# Tuning a minibinder against a Paenibacillus copper chaperone

The starting design is a helical minibinder of 83 residues that rests its first and third helices against a copper chaperone from Paenibacillus. Every structure and binding outcome here is a computer prediction, with nothing measured.

Target sequence, possibly a single domain: MNDIKVSVGNLCACKEAAIRNAFAGRGALAAINVQEGMIYISYDSRLIYFVEMLEMIEEQGCSVKKLIK

Starting binder: SEEIEEKYGKRIIDKLMQPPEFDEKMIEIFKLVKPKTLVKYFNKIKKILSEEEAKEILEELRKFAGELGYDFIPEEAEEEENN

On binder helix 1, Lys7, Arg11 and Asp14 surround target Tyr49, while Lys7 and Lys10 form salt bridges with target Glu52 and Glu55. Binder Met17, Ile45 and Ile48 gather around target Phe50, and Ile48 also makes a backbone hydrogen bond with Leu67 in a target strand.

## K10H+K47E

Binder Lys10 lies against target Val51 and pairs with Glu55, while binder Lys47 grazes target Lys65. What happens with histidine and glutamate in their places?

Predicted affinity decreases, and no reliable pose emerges. Mostly neutral histidine probably gives up the salt bridge, though either mutation could be responsible.

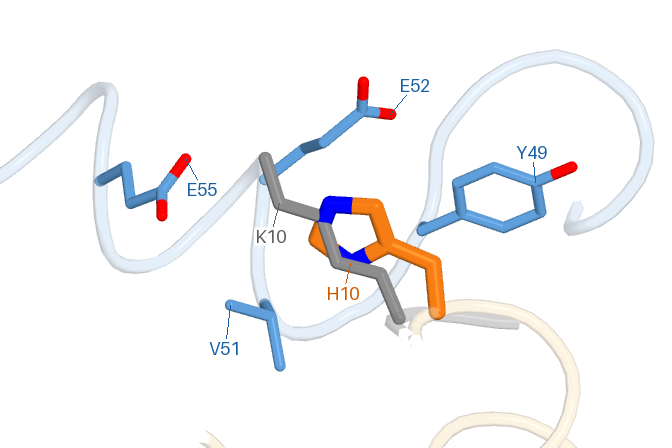
K10H is shown with the old side chain gray, the new one orange, and target Tyr49, Val51, Glu52 and Glu55 blue. Here and below, any dashes link polar atoms that lie close in one sampled model; the text follows the consensus of the predictions, so the two can differ.

## K10R+Y41L

Binder Lys10 and Tyr41 both touch target Val51. Can arginine and leucine stand in for them?

The pair ranks worse, and its placement is uncertain. The charge survives, so lysine's shape or tyrosine's broad ring may matter.

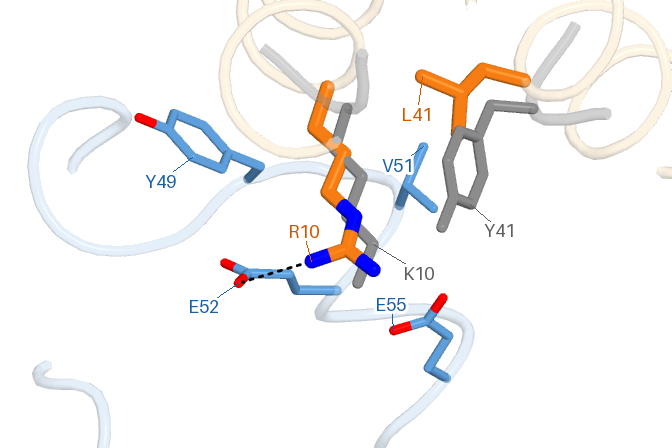
K10R+Y41L appears beside target Val51 and Glu55.

## R11K+I45F

Binder Arg11 leans on target Tyr49, and binder Ile45 on target Phe50. How do a shorter cation and an aromatic ring fare?

They score below the reference, without a dependable pose. Phenylalanine may crowd Phe50, but its effect is not isolated.

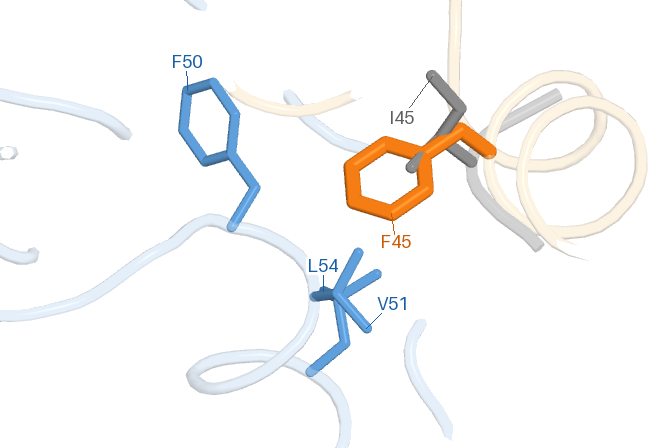
I45F is drawn with target Phe50, Val51 and Leu54.

## K7R

Binder Lys7 touches target Tyr49 and pairs with Glu52, near the target's like-charged Arg26. Does arginine change anything?

Predicted affinity stays about level, and the mutation is not kept. Arginine simply repeats lysine's contacts.

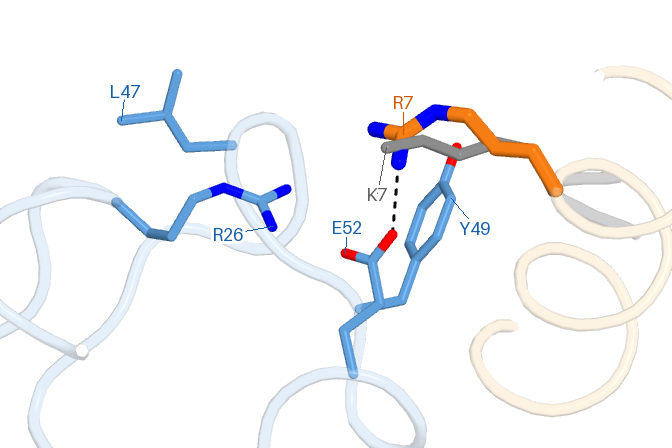
K7R sits among target Arg26, Leu47, Tyr49 and Glu52.

## K7R+E53D

Glu53, on binder helix 4, only brushes target Lys69. What if it shortens to aspartate alongside the same K7R?

Predicted affinity increases, and this becomes the reference. Asp53 forms a salt bridge with Lys69 and binder Lys44 reaches target Leu54, although Arg7 loses its Tyr49 and Glu52 contacts. Since K7R alone makes little difference, aspartate is the likely contributor.

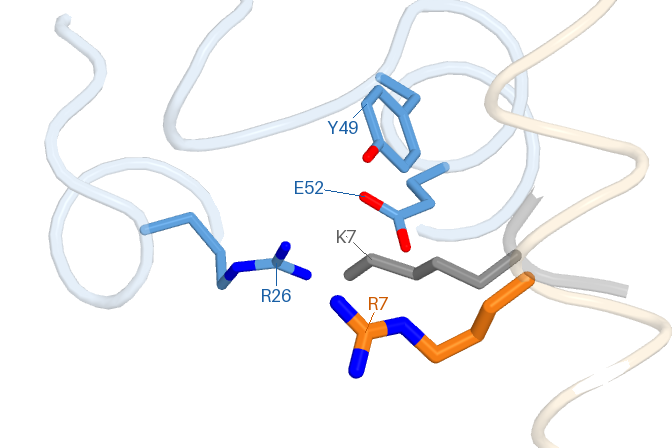
K7R is shown with target Arg26, Tyr49 and Glu52.

## I45A+I48V

Both binder isoleucines touch target Phe50, and Ile48 also covers target Leu54 and the strand from Val64 onward. What does trimming them do?

It is predicted to be harmless, and the reference stays. Ala45 leaves Phe50, but Val48 preserves the packing and backbone hydrogen bond, which may be enough.

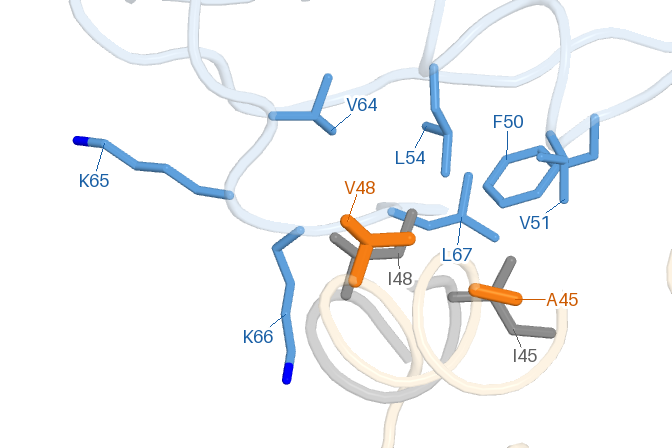
I45A+I48V faces target Phe50, Leu54 and Val64 through Leu67.

## K44R

Binder Lys44 rests on target Val51 and Leu54 and pairs with Glu58. How does arginine compare?

It ranks about the same and is set aside. Arg44 bridges to both Glu55 and Glu58 on the target but loses the nonpolar contacts, perhaps an even trade.

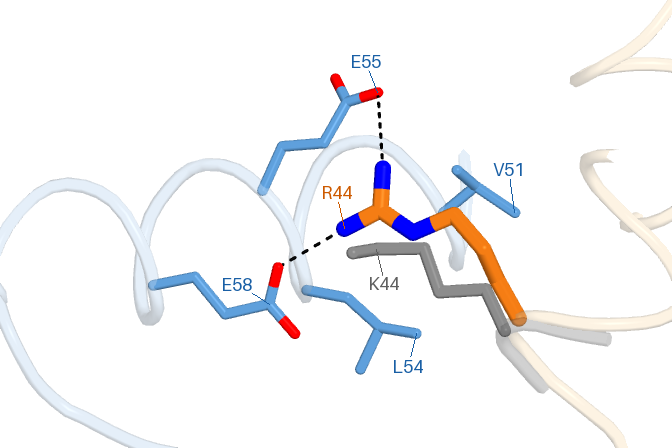
K44R appears with target Val51, Leu54, Glu55 and Glu58.

## K10R+D14N

Binder Lys10 pairs with target Glu55, while binder Asp14 touches target Tyr49 and hydrogen bonds to the Phe50 backbone. What follows from arginine and asparagine here?

The result is a predicted loss with no trustworthy pose. Neutral asparagine may accept that hydrogen bond less well, though K10R is also a suspect.

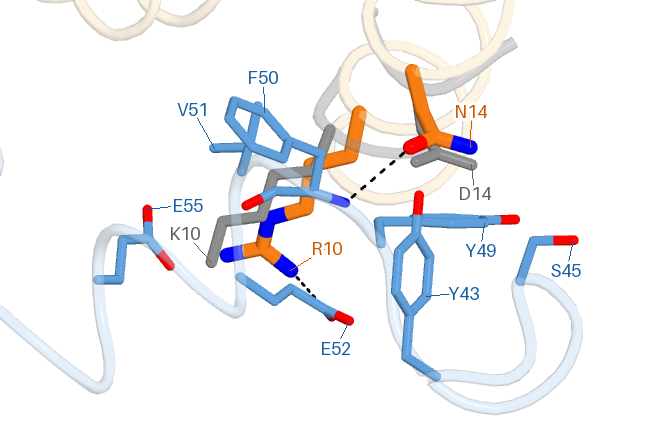
K10R+D14N is drawn near target Tyr49, Phe50, Val51 and Glu55.

## K10F+L49F

Binder Lys10 meets target Val51 and Glu55, and Leu49, in a binder loop, meets target Leu67. Suppose both become phenylalanine?

Predicted affinity decreases sharply, and the binder cannot be placed with confidence. A ring cannot replace the salt bridge, and it may also fit poorly beside Leu67.

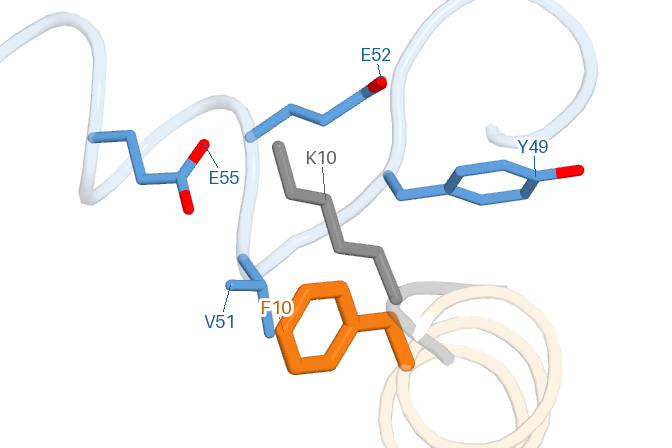
K10F lies beside target Val51, Glu52 and Glu55.

## I13F+L49R

Binder Ile13 and Leu49 contact target Val51 and Leu67, respectively. How do phenylalanine and arginine suit these spots?

This step ranks far worse, leaving the pose unresolved. A charge beside nonpolar Leu67 and extra bulk beside Val51 are both plausible causes.

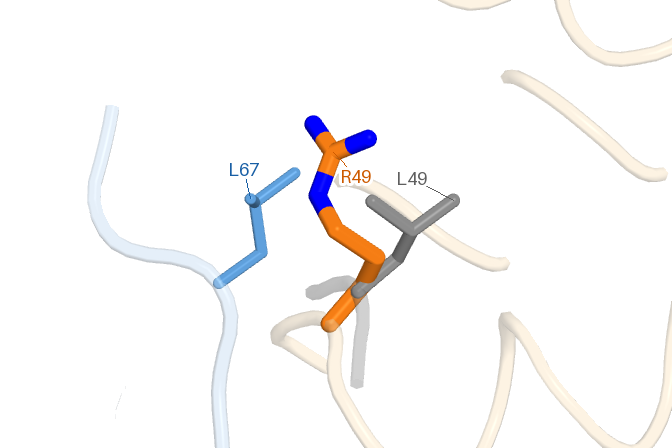
L49R is shown with target Leu67.

## D14E+I45M

Binder Asp14 bonds to the backbone of target Phe50, and binder Ile45 nestles against the same residue. What do longer side chains of similar chemistry do?

They score level with the reference and are not adopted. Glu14 keeps the backbone bond and adds a hydrogen bond to target Tyr43, while Met45 touches target Phe50 and Val51. Greater flexibility may offset the added contacts.

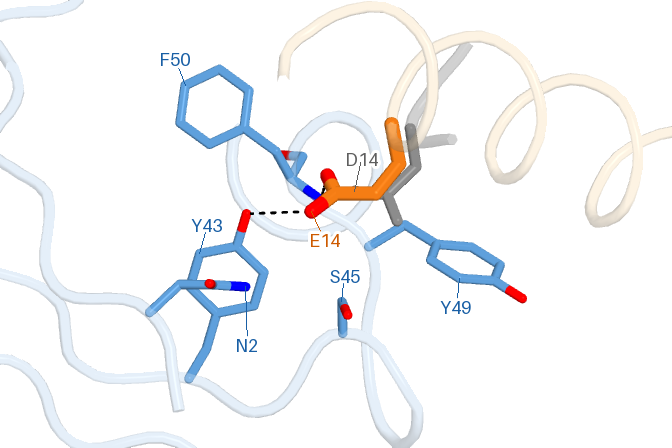
D14E appears among target Tyr43, Ser45, Tyr49 and Phe50.

## R7H+D14L

Binder Arg7 sits near target Arg26, and binder Asp14 holds the target's Phe50 backbone. What comes of histidine and leucine?

The predicted loss is large, with no reliable pose. Leucine's side chain cannot hydrogen bond, which is a likely cause, although histidine may contribute.

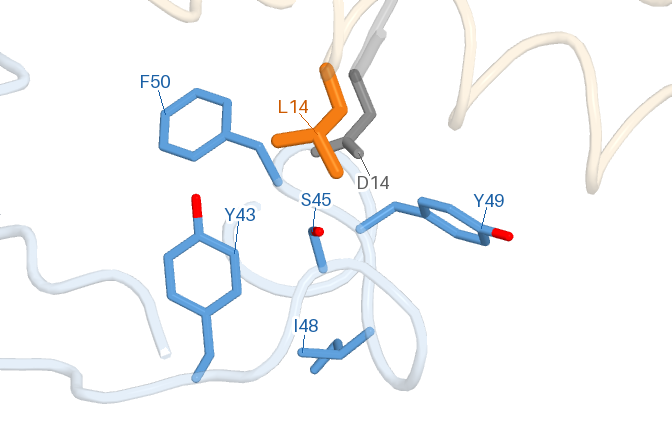
D14L is drawn with target Tyr43, Tyr49 and Phe50.

## I13Y

Ile13, on binder helix 1, rests against target Val51. How does tyrosine do here with no other mutation?

It is predicted to be harmful, and the pose becomes uncertain. Together with the earlier pair containing I13F, this suggests limited room for a ring.

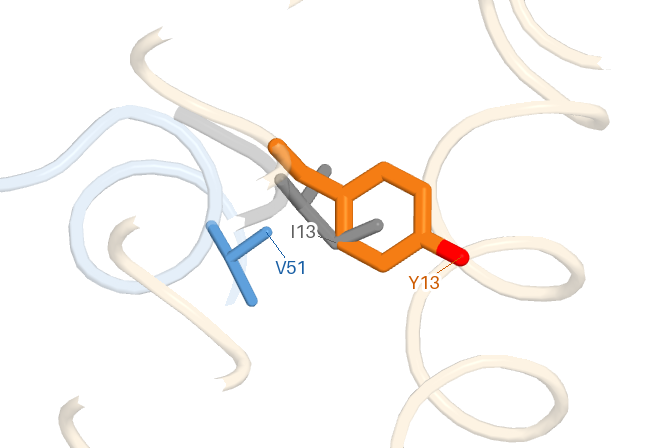
I13Y sits next to target Val51.

## R11M

Binder Arg11 lies along target Tyr49. What happens when uncharged methionine replaces it?

The variant scores above the reference and takes its place. Met11 still contacts Tyr49, suggesting that a flexible nonpolar chain suits this ring and the charge is dispensable.

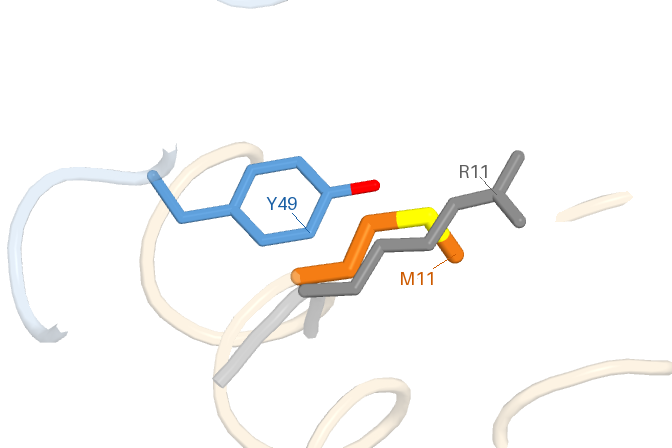
R11M is shown against target Tyr49.

## D53E

Binder Asp53 forms a salt bridge with target Lys69. Does returning to glutamate matter?

Predicted affinity decreases, so aspartate stays. Glu53 finds no lasting target contact, supporting the idea that the shorter side chain positions its charge better.

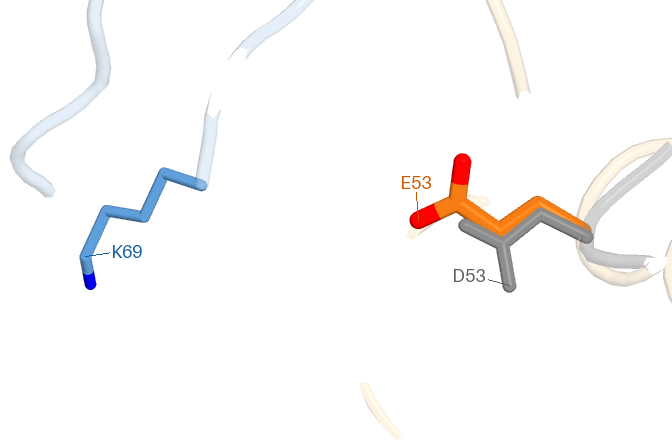
D53E appears with target Lys69.

## Y8R+Q18N

Binder Tyr8 has no persistent target contact, and Gln18, in a binder loop, skims target Asn2 and Tyr43. What do arginine and asparagine bring?

They bring a predicted gain and are carried forward. Arg8 stays off the target and Asn18 only grazes Asn2, so the effect may be indirect. Binder Arg7 gains a hydrogen bond to the target's Leu47 backbone, while binder Ile48 trades packing against target Phe50 for Leu67.

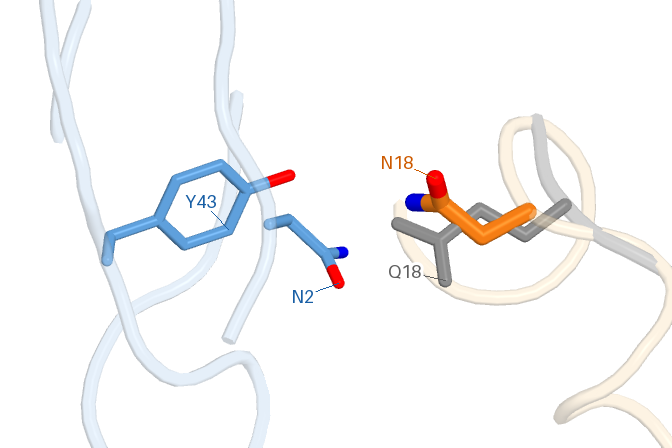
Q18N is drawn near target Asn2 and Tyr43.

## E79A+E81M

Glu79 and Glu81, on binder helix 5, make no steady contact with the target. What if they become alanine and methionine?

The pair ranks better and joins the reference. Neither new residue engages the target, so the contacts do not explain this result.

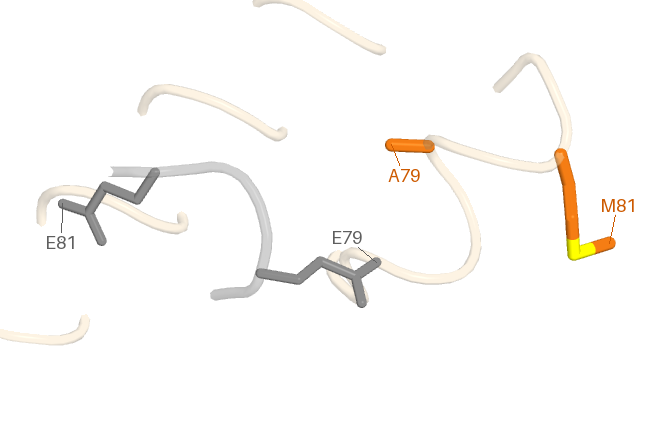
E79A+E81M is shown with the old binder laid onto the new pose and no target residue close enough to draw.

## M17V

Met17, on binder helix 1, presses against target Phe50. Can valine do the same job?

Predicted affinity decreases steeply. Val17 still touches Phe50, but contacts shift elsewhere: binder Lys15 loses its hydrogen bond to the target's Ser45 backbone, and binder Ile48 moves its packing from target Leu67 back to Phe50. The short, branched side chain may force the helix to sit differently.

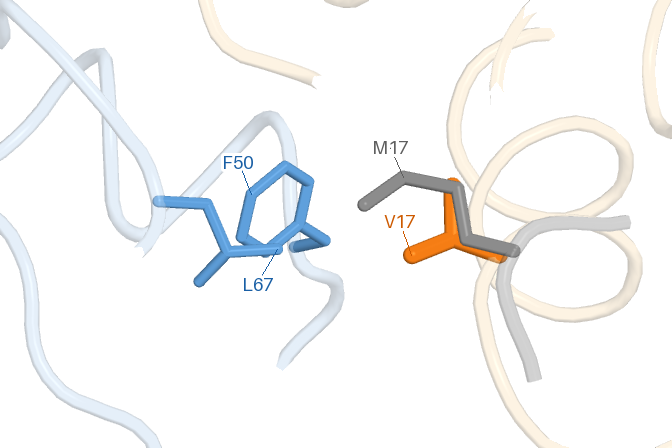
M17V appears with target Phe50 and Leu67.

## P35M+I45V

On binder helix 3, Pro35 has no stable target contact, while Ile45 touches target Phe50. How do methionine and valine compare?

They score far below the reference, without a dependable pose. Position 45 tolerates alanine and methionine in other pairs, so losing proline may disturb the binder's own shape, but neither mutation is tested alone.

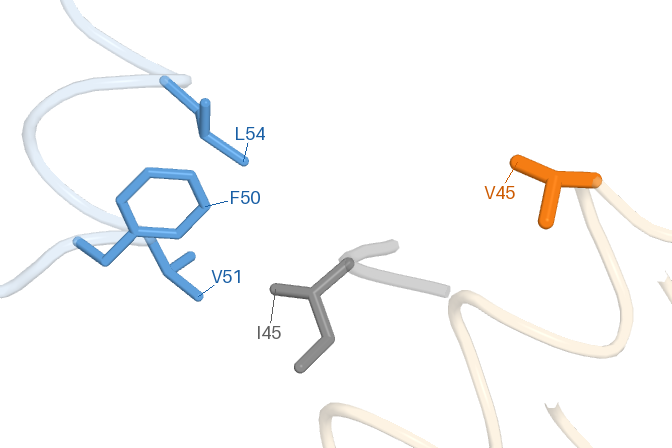
I45V is laid onto the earlier design's pose beside target Phe50, Val51 and Leu54.

## The final design and what the target wants

The best design carries K7R+Y8R+R11M+Q18N+E53D+E79A+E81M and ranks far better than the start, with a confidently predicted interface.

Final binder: SEEIEERRGKMIIDKLMNPPEFDEKMIEIFKLVKPKTLVKYFNKIKKILSEEDAKEILEELRKFAGELGYDFIPEEAEAEMNN

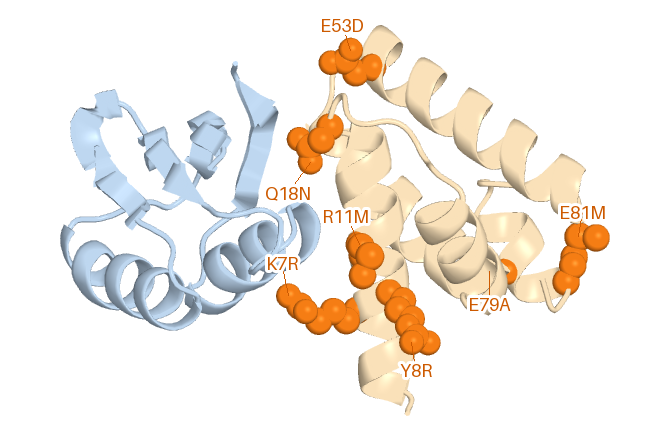
The final complex shows the target in pale blue and the binder in pale orange, with side chains that differ from the start as orange spheres.

The predictions favor nonpolar cover over target Tyr49, Phe50, Val51 and Leu67. On the binder, that means methionine at 11 and 17, isoleucine at 13, and probably retaining Tyr41 and Leu49. Aliphatic residues suit positions 45 and 48, with some freedom in size, and the backbone at 48 bonds to the target strand.

Around this patch, they favor an acidic residue at binder position 14 for the target's Phe50 backbone, lysine at 10 for target Glu55, and lysine or arginine at 7 and 44 for target Glu52 and Glu58. Aspartate is preferred at binder position 53, although its bridge to target Lys69 is not among the final contacts. Y8R+Q18N and E79A+E81M help as pairs, for unclear reasons.

The predictions argue most directly against valine at binder position 17 and tyrosine at 13. Paired mutations also counsel caution about replacing binder Lys10, Pro35 or Leu49, or removing the charge at 14.